# Interface mutations in a minibinder against a Marinicauda STAS/SEC14 protein

The target was a STAS/SEC14 domain-containing protein from Marinicauda.

Target sequence: MSGDIKIMYERATGLVVAKVAGRYEQSEAERQWSQIDLVCKANHTRFILFDARERDYDVDPSLAFAGFVRLAERAVGKTIATVHRDTHRDIGMAGMLAGESVWNEVRFFLDEEAARTWLCREARAGNSEPPAAAAYA

Starting binder sequence: DEEEEEEDEVFKEFDKLEKEAKKVGNPEALKRFIRMIRAAKRWFREFKLDEKEIPTFLKFLKAFIKRNI

Predicted structure:
């Protein structure tokens, strides 16, 4: 069964922080990302720290890639740092590409503090560069 | 100089896929694909890590092309 999600808005940092646990399941993950998007809209932020270190991924990321794109489509126009365990580097890479394919700005990390450092830097600087339509090359 | 030469060879595979994507004939898909390539290159530059990860990125990029042809 897909597990819990805890979503909070950190007023001090301006970040939506989402922590997920339990087994990865496509439809529940889609609902979770829709919930994350709602919290972002409610707090007028596009900056997300997504901590997946306690999520159990038992999927081939190559086969699940289209599903990861569908997750990203639930929360477009966001700047996202994901945090994964080292054994899930393939998941992190797939998520990064999936998110970028729908005009999110995504980087994955193995370390939460590095992820937070990057997000806070982007929040200070990144409001001048929209992540979506302006990215047309 | 050896670092720069290695980066050029690694990115040749991405450039090859970019040429293939031009044949897709879907401007929206091409825009998405270009963003994916930029993200892959950025990952390699910033982490300077693993040319062994290039096959993984290529696999994801190829899957995207097949889906949007």
């Amino acid at each position: 069964m897909s597990g819990d999600i805890k979503i909070m808005y950190e007023r001090a940092t301006g970040l939506v922080v989402a922590k997920v646990a339990g087994r990865y399941e496509q439809s529940e993950a889609e609902r979770q990302w829709s919930q994350i998007d709602l919290v972002c809209k409610a707090n007028h932020t596009r900056f997300i720290l997504f901590d997946a270190r306690e999520r159990d991924y038992d999927v081939d990321p190559s086969l699940a890639f289209a599903g990861f794109v569908r997750l990203a489509e639930r929360a477009v126009g966001k700047t996202i740092a994901t945090v994964h365990r080292d054994t899930h580097r393939d998941i992190g890479m797939a998520g990064m590409l999936a998110g970028e394919s729908v005009w999110n700005e995504v980087r994955f990390f193995l370390d939460e503090e590095a992820a937070r450092t990057w997000l806070c830097r982007e929040a200070r600087a990144g409001n001048s560069e929209p992540p979506a339509a302006a990215a047309y090359a | 100089d050896e670092e720069e030469e290695e980066e050029d060879e690694v990115f040749k595979e991405f450039d090859k896929l970019e040429k293939e994507a031009k044949k897709v004939g879907n401007p929206e898909a091409l825009k998405r694909f270009i963003r994916m390539i930029r993200a892959a290159k950025r990952w390699f530059r910033e982490f300077k890590l693993d040319e062994k990860e290039i096959p993984t990125f290529l696999k994801f990029l190829k899957a995207f092309i097949k889906r949007n042809i």

All structures and outcomes were computational predictions, and none was measured in a laboratory.

## Contacts from binder helices 2 and 3

The first mutant, p.Lys31Pro/p.Arg32Ile, altered binder helix 2, where Lys31 had no stable target contact and Arg32 lay against target Ser101 and Trp103, hydrogen-bonding to the Ser101 backbone. Predicted affinity fell sharply, and the binder could not be placed reliably. Proline may have distorted the helix, and isoleucine cannot supply that hydrogen bond, but the effects were not separated.

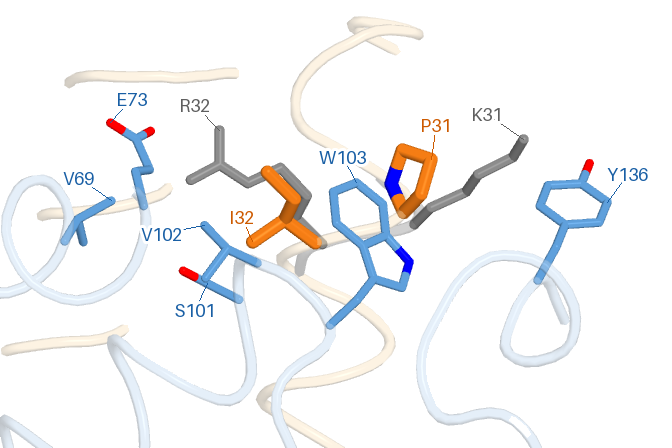
Mutant p.Lys31Pro/p.Arg32Ile overlaid on the earlier pose, with old side chains gray, new ones orange and target residues, including Ser101 and Trp103, blue. These views use one predicted model apiece and draw its polar contacts as dashes; the description keeps to bonds found in a majority of the models.

In p.Glu28Tyr/p.Met36Ala, also in helix 2, the glutamate had lacked a regular partner, while the methionine had touched target Phe65, Leu97 and Ser101. A large fall in predicted affinity followed, with no dependable binding mode. Alanine probably left this mostly nonpolar patch uncovered, although the tyrosine may have contributed.

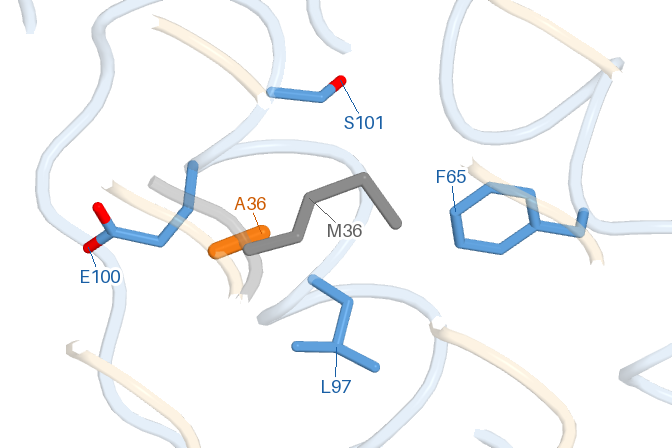
Mutation p.Met36Ala beside target Phe65, Leu97 and Ser101.

Mutant p.Arg35Asn/p.Phe60Leu spanned both helices. Binder Arg35 had formed a salt bridge with target Glu100, hydrogen-bonded to the backbones of Glu100 and Asn104, and touched Trp103. Binder Phe60, in helix 3, had covered target Pro61, Ser62, Phe65, Met93, Ala94 and Leu97. Predicted affinity fell. The asparagine only grazed target Glu100 and Trp103, and the leucine missed Ser62 and Phe65, suggesting that both lacked reach.

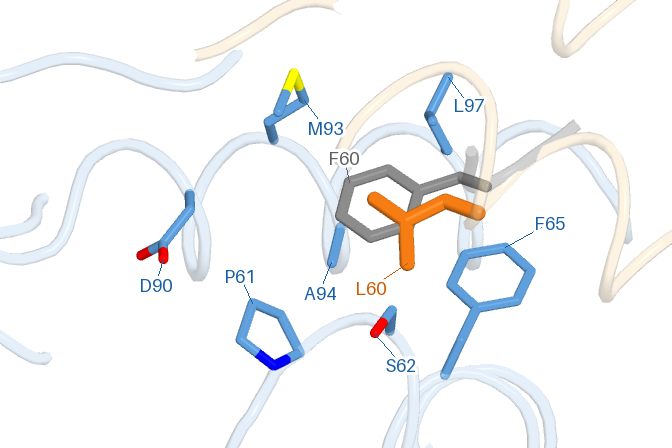
Mutation p.Phe60Leu among target Pro61, Ser62, Phe65 and Leu97.

The same arginine was replaced in p.Arg35Phe/p.Phe57Met, along with a helix 3 phenylalanine that had rested on target Met93, Met96 and Leu97. The pair lowered predicted affinity, so the starting design remained the current lead. The mutant's placement was too uncertain for contacts to explain the loss.

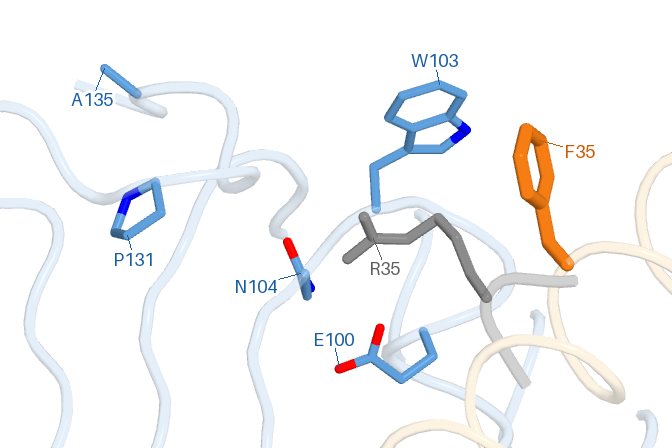
Mutation p.Arg35Phe near target Glu100, Trp103 and Asn104.

## The loop between the helices

Mutation p.Phe47Glu replaced a binder loop residue that had only brushed target Phe108. Predicted affinity rose, and this mutant became the current lead. The glutamate found no lasting partner, but the binder shifted. Its Arg32 reached target Glu73, and its Arg35 took over from Arg32 the hydrogen bond to the target Ser101 backbone, giving up the Glu100 salt bridge and the Asn104 bond. The benefit therefore seemed indirect.

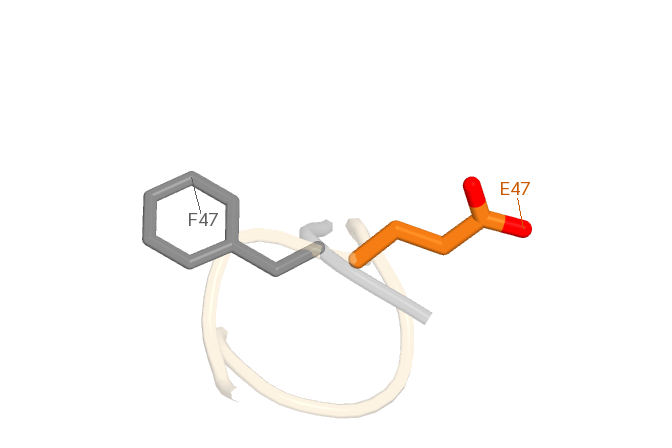
Mutation p.Phe47Glu, with the previous binder superimposed on the new pose and no target residue near enough to show.

## The surface around target Met96

In the shifted pose, the phenylalanine changed by p.Phe57Trp had contacted target Met93 and Leu97. The substitution reduced predicted affinity. Tryptophan kept both partners and added Met96, and binder Arg32 gained target Val102, so the contacts did not account for the decline.

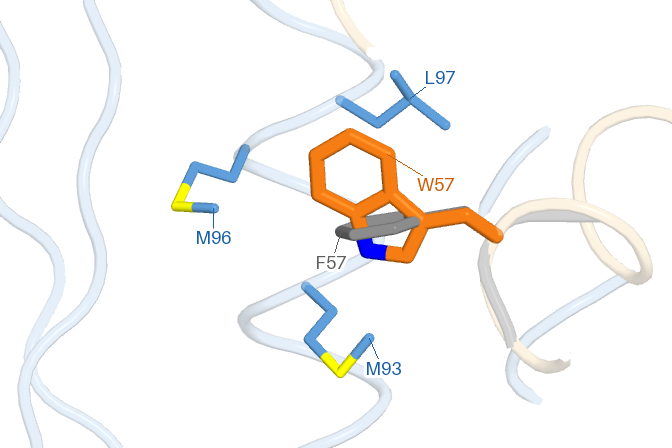
Mutation p.Phe57Trp against target Met93, Met96 and Leu97.

Mutant p.Trp43Leu/p.Phe57His changed that phenylalanine together with a helix 2 tryptophan that had lain on target Met96, Leu97 and Glu100. Predicted affinity dropped steeply. Neither new residue reached Leu97, while binder Arg32 lost target Glu73 and binder Phe64 lost target Val69. Smaller side chains, one of them polar, probably covered this hydrophobic surface less well.

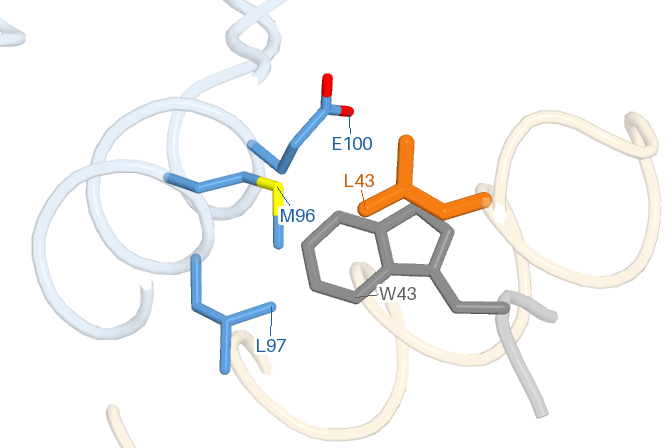
Mutation p.Trp43Leu beside target Met96, Leu97 and Glu100.

Exchanging that tryptophan alone, in p.Trp43Arg, left predicted affinity essentially unchanged, and the current lead was retained. Arginine formed a salt bridge with target Glu100 and a hydrogen bond to the Val106 backbone. These polar interactions apparently compensated for the lost packing.

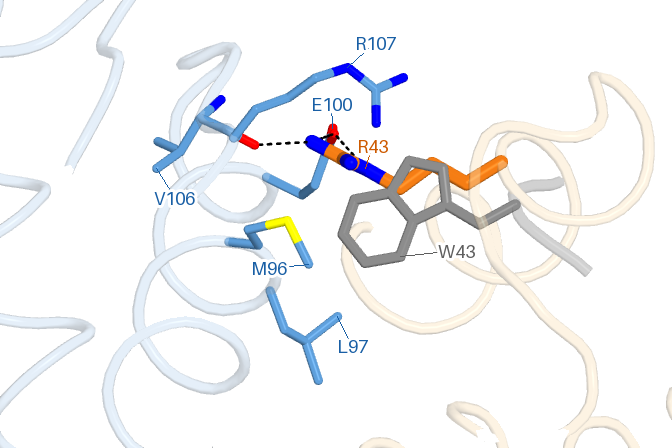
Mutation p.Trp43Arg near target Glu100, Val106 and Arg107.

## The face bounded by target Ser62, Glu73 and Ser101

Before p.Arg32Lys/p.Phe60Glu, binder Arg32 had made a salt bridge with target Glu73 and hydrogen bonds to Ser101 and the Val69 backbone. Binder Phe60 had held its original partners plus target Asp90. The mutant showed a large loss of predicted affinity and no reliable pose. Burying a carboxylate among nonpolar residues near Asp90 was probably costly, and lysine may not have reproduced arginine's hydrogen bonds.

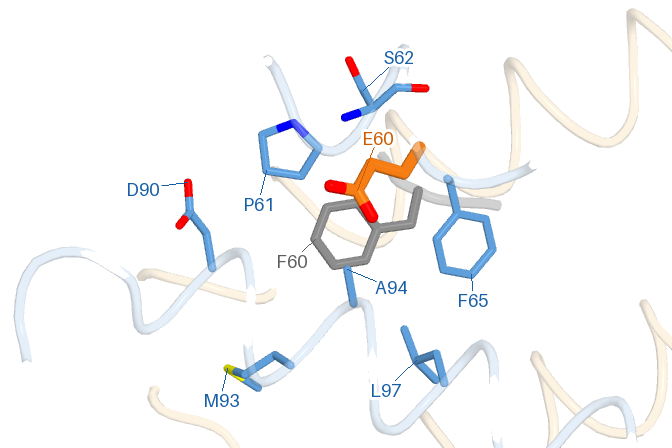
Mutation p.Phe60Glu among target Phe65, Asp90, Met93 and Leu97.

Mutant p.Met36Val/p.Arg42Tyr replaced two helix 2 residues, the methionine touching target Phe65, Val69, Leu97 and Ser101 and an arginine paired with target Glu100. Predicted affinity fell far below that of the current lead, and the binder's position became uncertain. Short, branched valine may have underfilled the site, while tyrosine could not preserve the salt bridge.

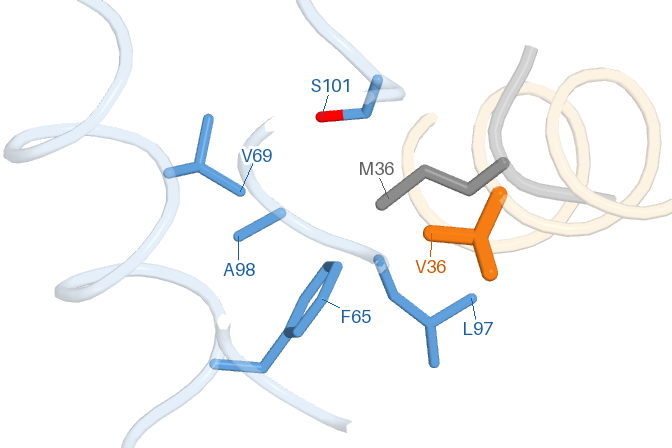
Mutation p.Met36Val facing target Phe65, Val69, Leu97 and Ser101.

On helix 3, p.Thr56Tyr/p.Lys59Ser altered a threonine resting on target Met93 and a lysine in marginal contact with target Ser62. Predicted affinity declined. The tyrosine touched target Asp90 and Met93 and the serine hydrogen-bonded to Ser62, but binder Phe60 lost Asp90. The added ring may have competed with Phe60 for space.

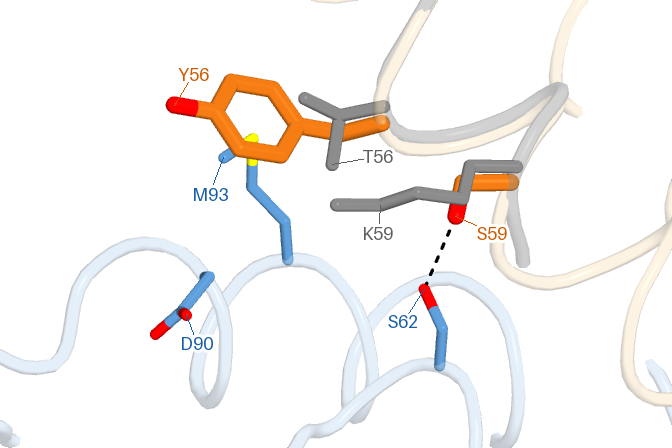
Mutant p.Thr56Tyr/p.Lys59Ser beside target Ser62, Asp90 and Met93.

The pair p.Arg35Asn/p.Phe60Leu then recurred in the current lead, where binder Arg35 engaged target Ser101 and Trp103 and binder Phe60 filled its usual site. This time the fall in predicted affinity was large. Asparagine retained only target Trp103, and leucine lost Asp90 and Met93, again suggesting inadequate reach.

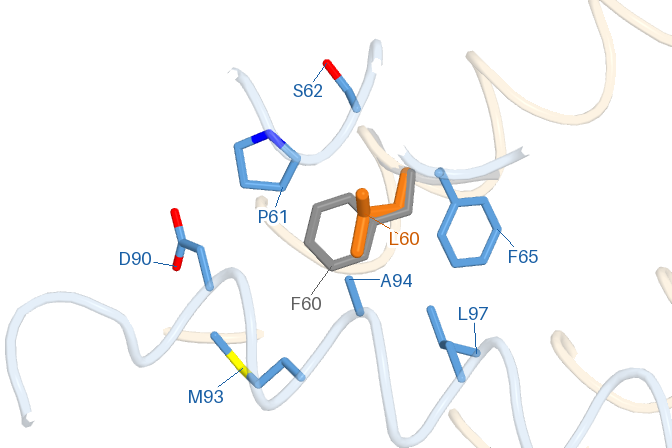
Mutation p.Phe60Leu near target Phe65, Asp90 and Met93.

Mutation p.Arg32Met acted only on the arginine that linked target Val69, Glu73 and Ser101. It cut predicted affinity sharply, leaving no well-defined pose. Methionine is long and flexible but lacks arginine's charge and hydrogen-bond donors, so those features probably mattered here.

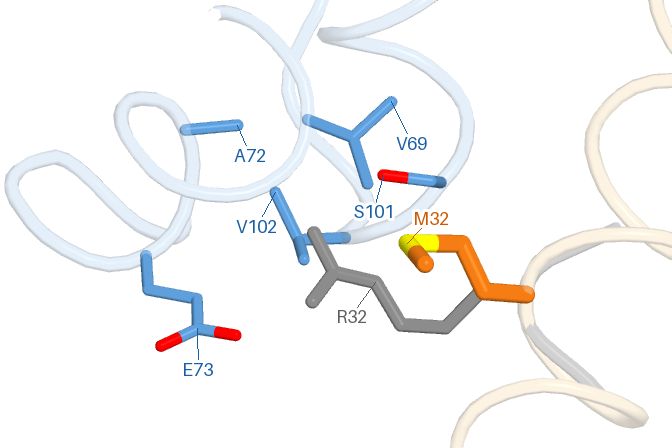
Mutant p.Arg32Met overlaid on the earlier pose, near target Val69, Glu73 and Ser101.

## The nonpolar patches at target Phe65 and Met93

Both residues replaced in p.Met36Phe/p.Phe64Ser had touched target Phe65 and Val69, the methionine also reaching Leu97 and Ser101. Predicted affinity fell heavily, and no trustworthy pose emerged. A rigid ring may have fitted binder position 36 poorly, or serine may have removed useful packing from helix 3.

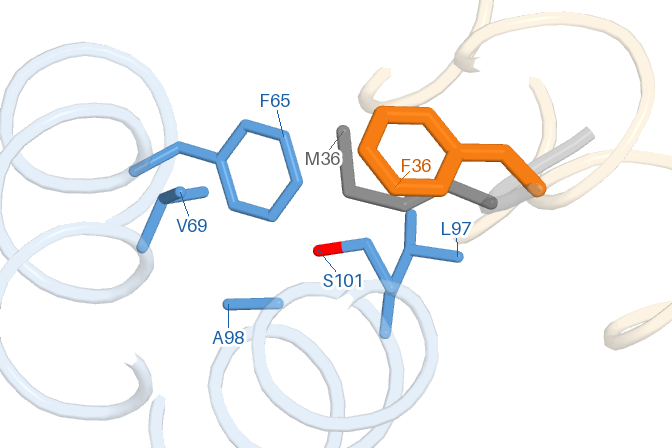
Mutation p.Met36Phe facing target Phe65, Val69 and Leu97.

Mutant p.Phe57Trp/p.Phe64Tyr exchanged two helix 3 rings, the first lying on target Met93 and Leu97 and the second on Phe65 and Val69. Predicted affinity increased, and both mutations joined p.Phe47Glu in the current lead. The tryptophan added target Met96 and a hydrogen bond to the Met93 backbone, while the tyrosine added Ala66. Binder Trp43 traded packing on target Leu97 and Glu100 for a hydrogen bond to Glu100. Since p.Phe57Trp alone had been unfavorable, the tyrosine probably helped, either directly or by letting the tryptophan settle differently.

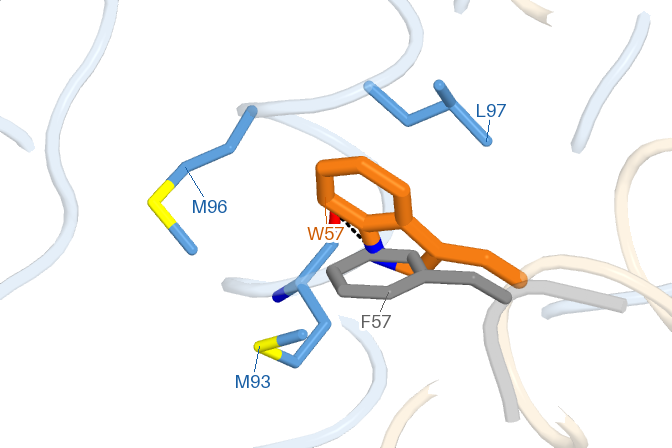
Mutation p.Phe57Trp alongside target Met93, Met96 and Leu97.

Next, p.Phe60Leu was made alone, replacing the ring that spanned target Pro61, Ser62, Phe65, Asp90, Met93, Ala94 and Leu97. A steep fall in predicted affinity resulted. Leucine lost target Ser62, Phe65 and Asp90, and binder Met36 lost target Val69. New contacts, including a salt bridge from binder Glu53 to target Arg89, apparently could not replace the ring's broad coverage.

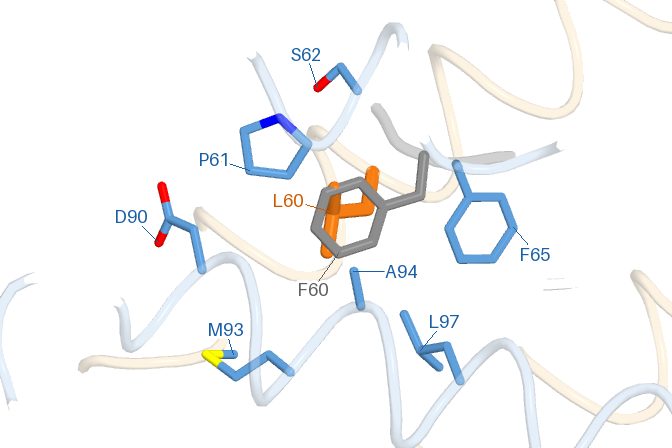
Mutation p.Phe60Leu surrounded by target Ser62, Phe65, Asp90 and Leu97.

In p.Glu53Asp/p.Ile65Leu, both on helix 3, the glutamate had touched target Met93 and the isoleucine had no persistent target partner. Predicted affinity rose, making this mutant the current lead. Aspartate still touched Met93, leucine remained unengaged, and binder Lys52 approached the like-charged target Arg89. These contacts did not explain the gain.

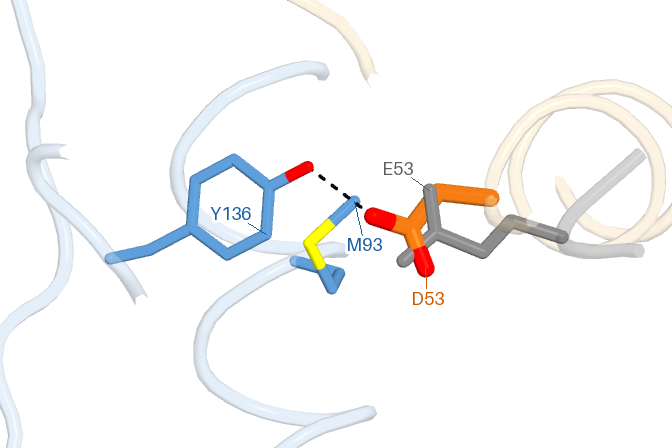
Mutation p.Glu53Asp near target Met93 and Tyr136.

## The whole interface

The best design carried p.Phe47Glu/p.Glu53Asp/p.Phe57Trp/p.Phe64Tyr/p.Ile65Leu. Its interface was modelled with confidence, and its predicted affinity was far above that of the starting binder.

Final binder sequence: DEEEEEEDEVFKEFDKLEKEAKKVGNPEALKRFIRMIRAAKRWFREEKLDEKDIPTWLKFLKAYLKRNI

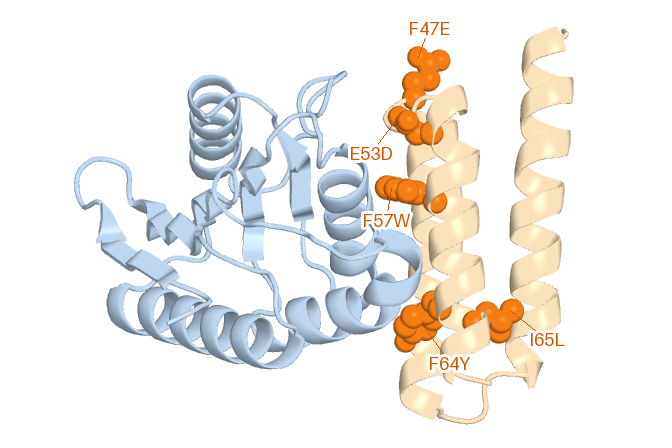
The final complex, with the target pale blue, the binder pale orange and side chains that differ from the start as orange spheres.

The predictions favored broad nonpolar coverage of target Phe65, Val69, Met93 and Leu97, bordered by polar contacts. Single mutations gave the clearest support for binder Phe60, a ring spanning two target helices, and binder Arg32, a charged hydrogen-bond donor beside target Glu73. Binder Trp57 was favored with Tyr64, but not alone. Support for the binder's flexible Met36 and long, charged Arg35 and Arg42 came only from paired mutations. Binder position 43 accepted tryptophan or arginine near target Glu100, while binder Glu47 and the Asp53/Leu65 pair were favored without new contacts of their own.

The predictions argued against shrinking binder Phe60 or removing the polar head of Arg32. Less conclusively, they disfavored proline within helix 2, short or rigid residues at position 36, and histidine, glutamate and serine at aromatic positions 57, 60 and 64, respectively.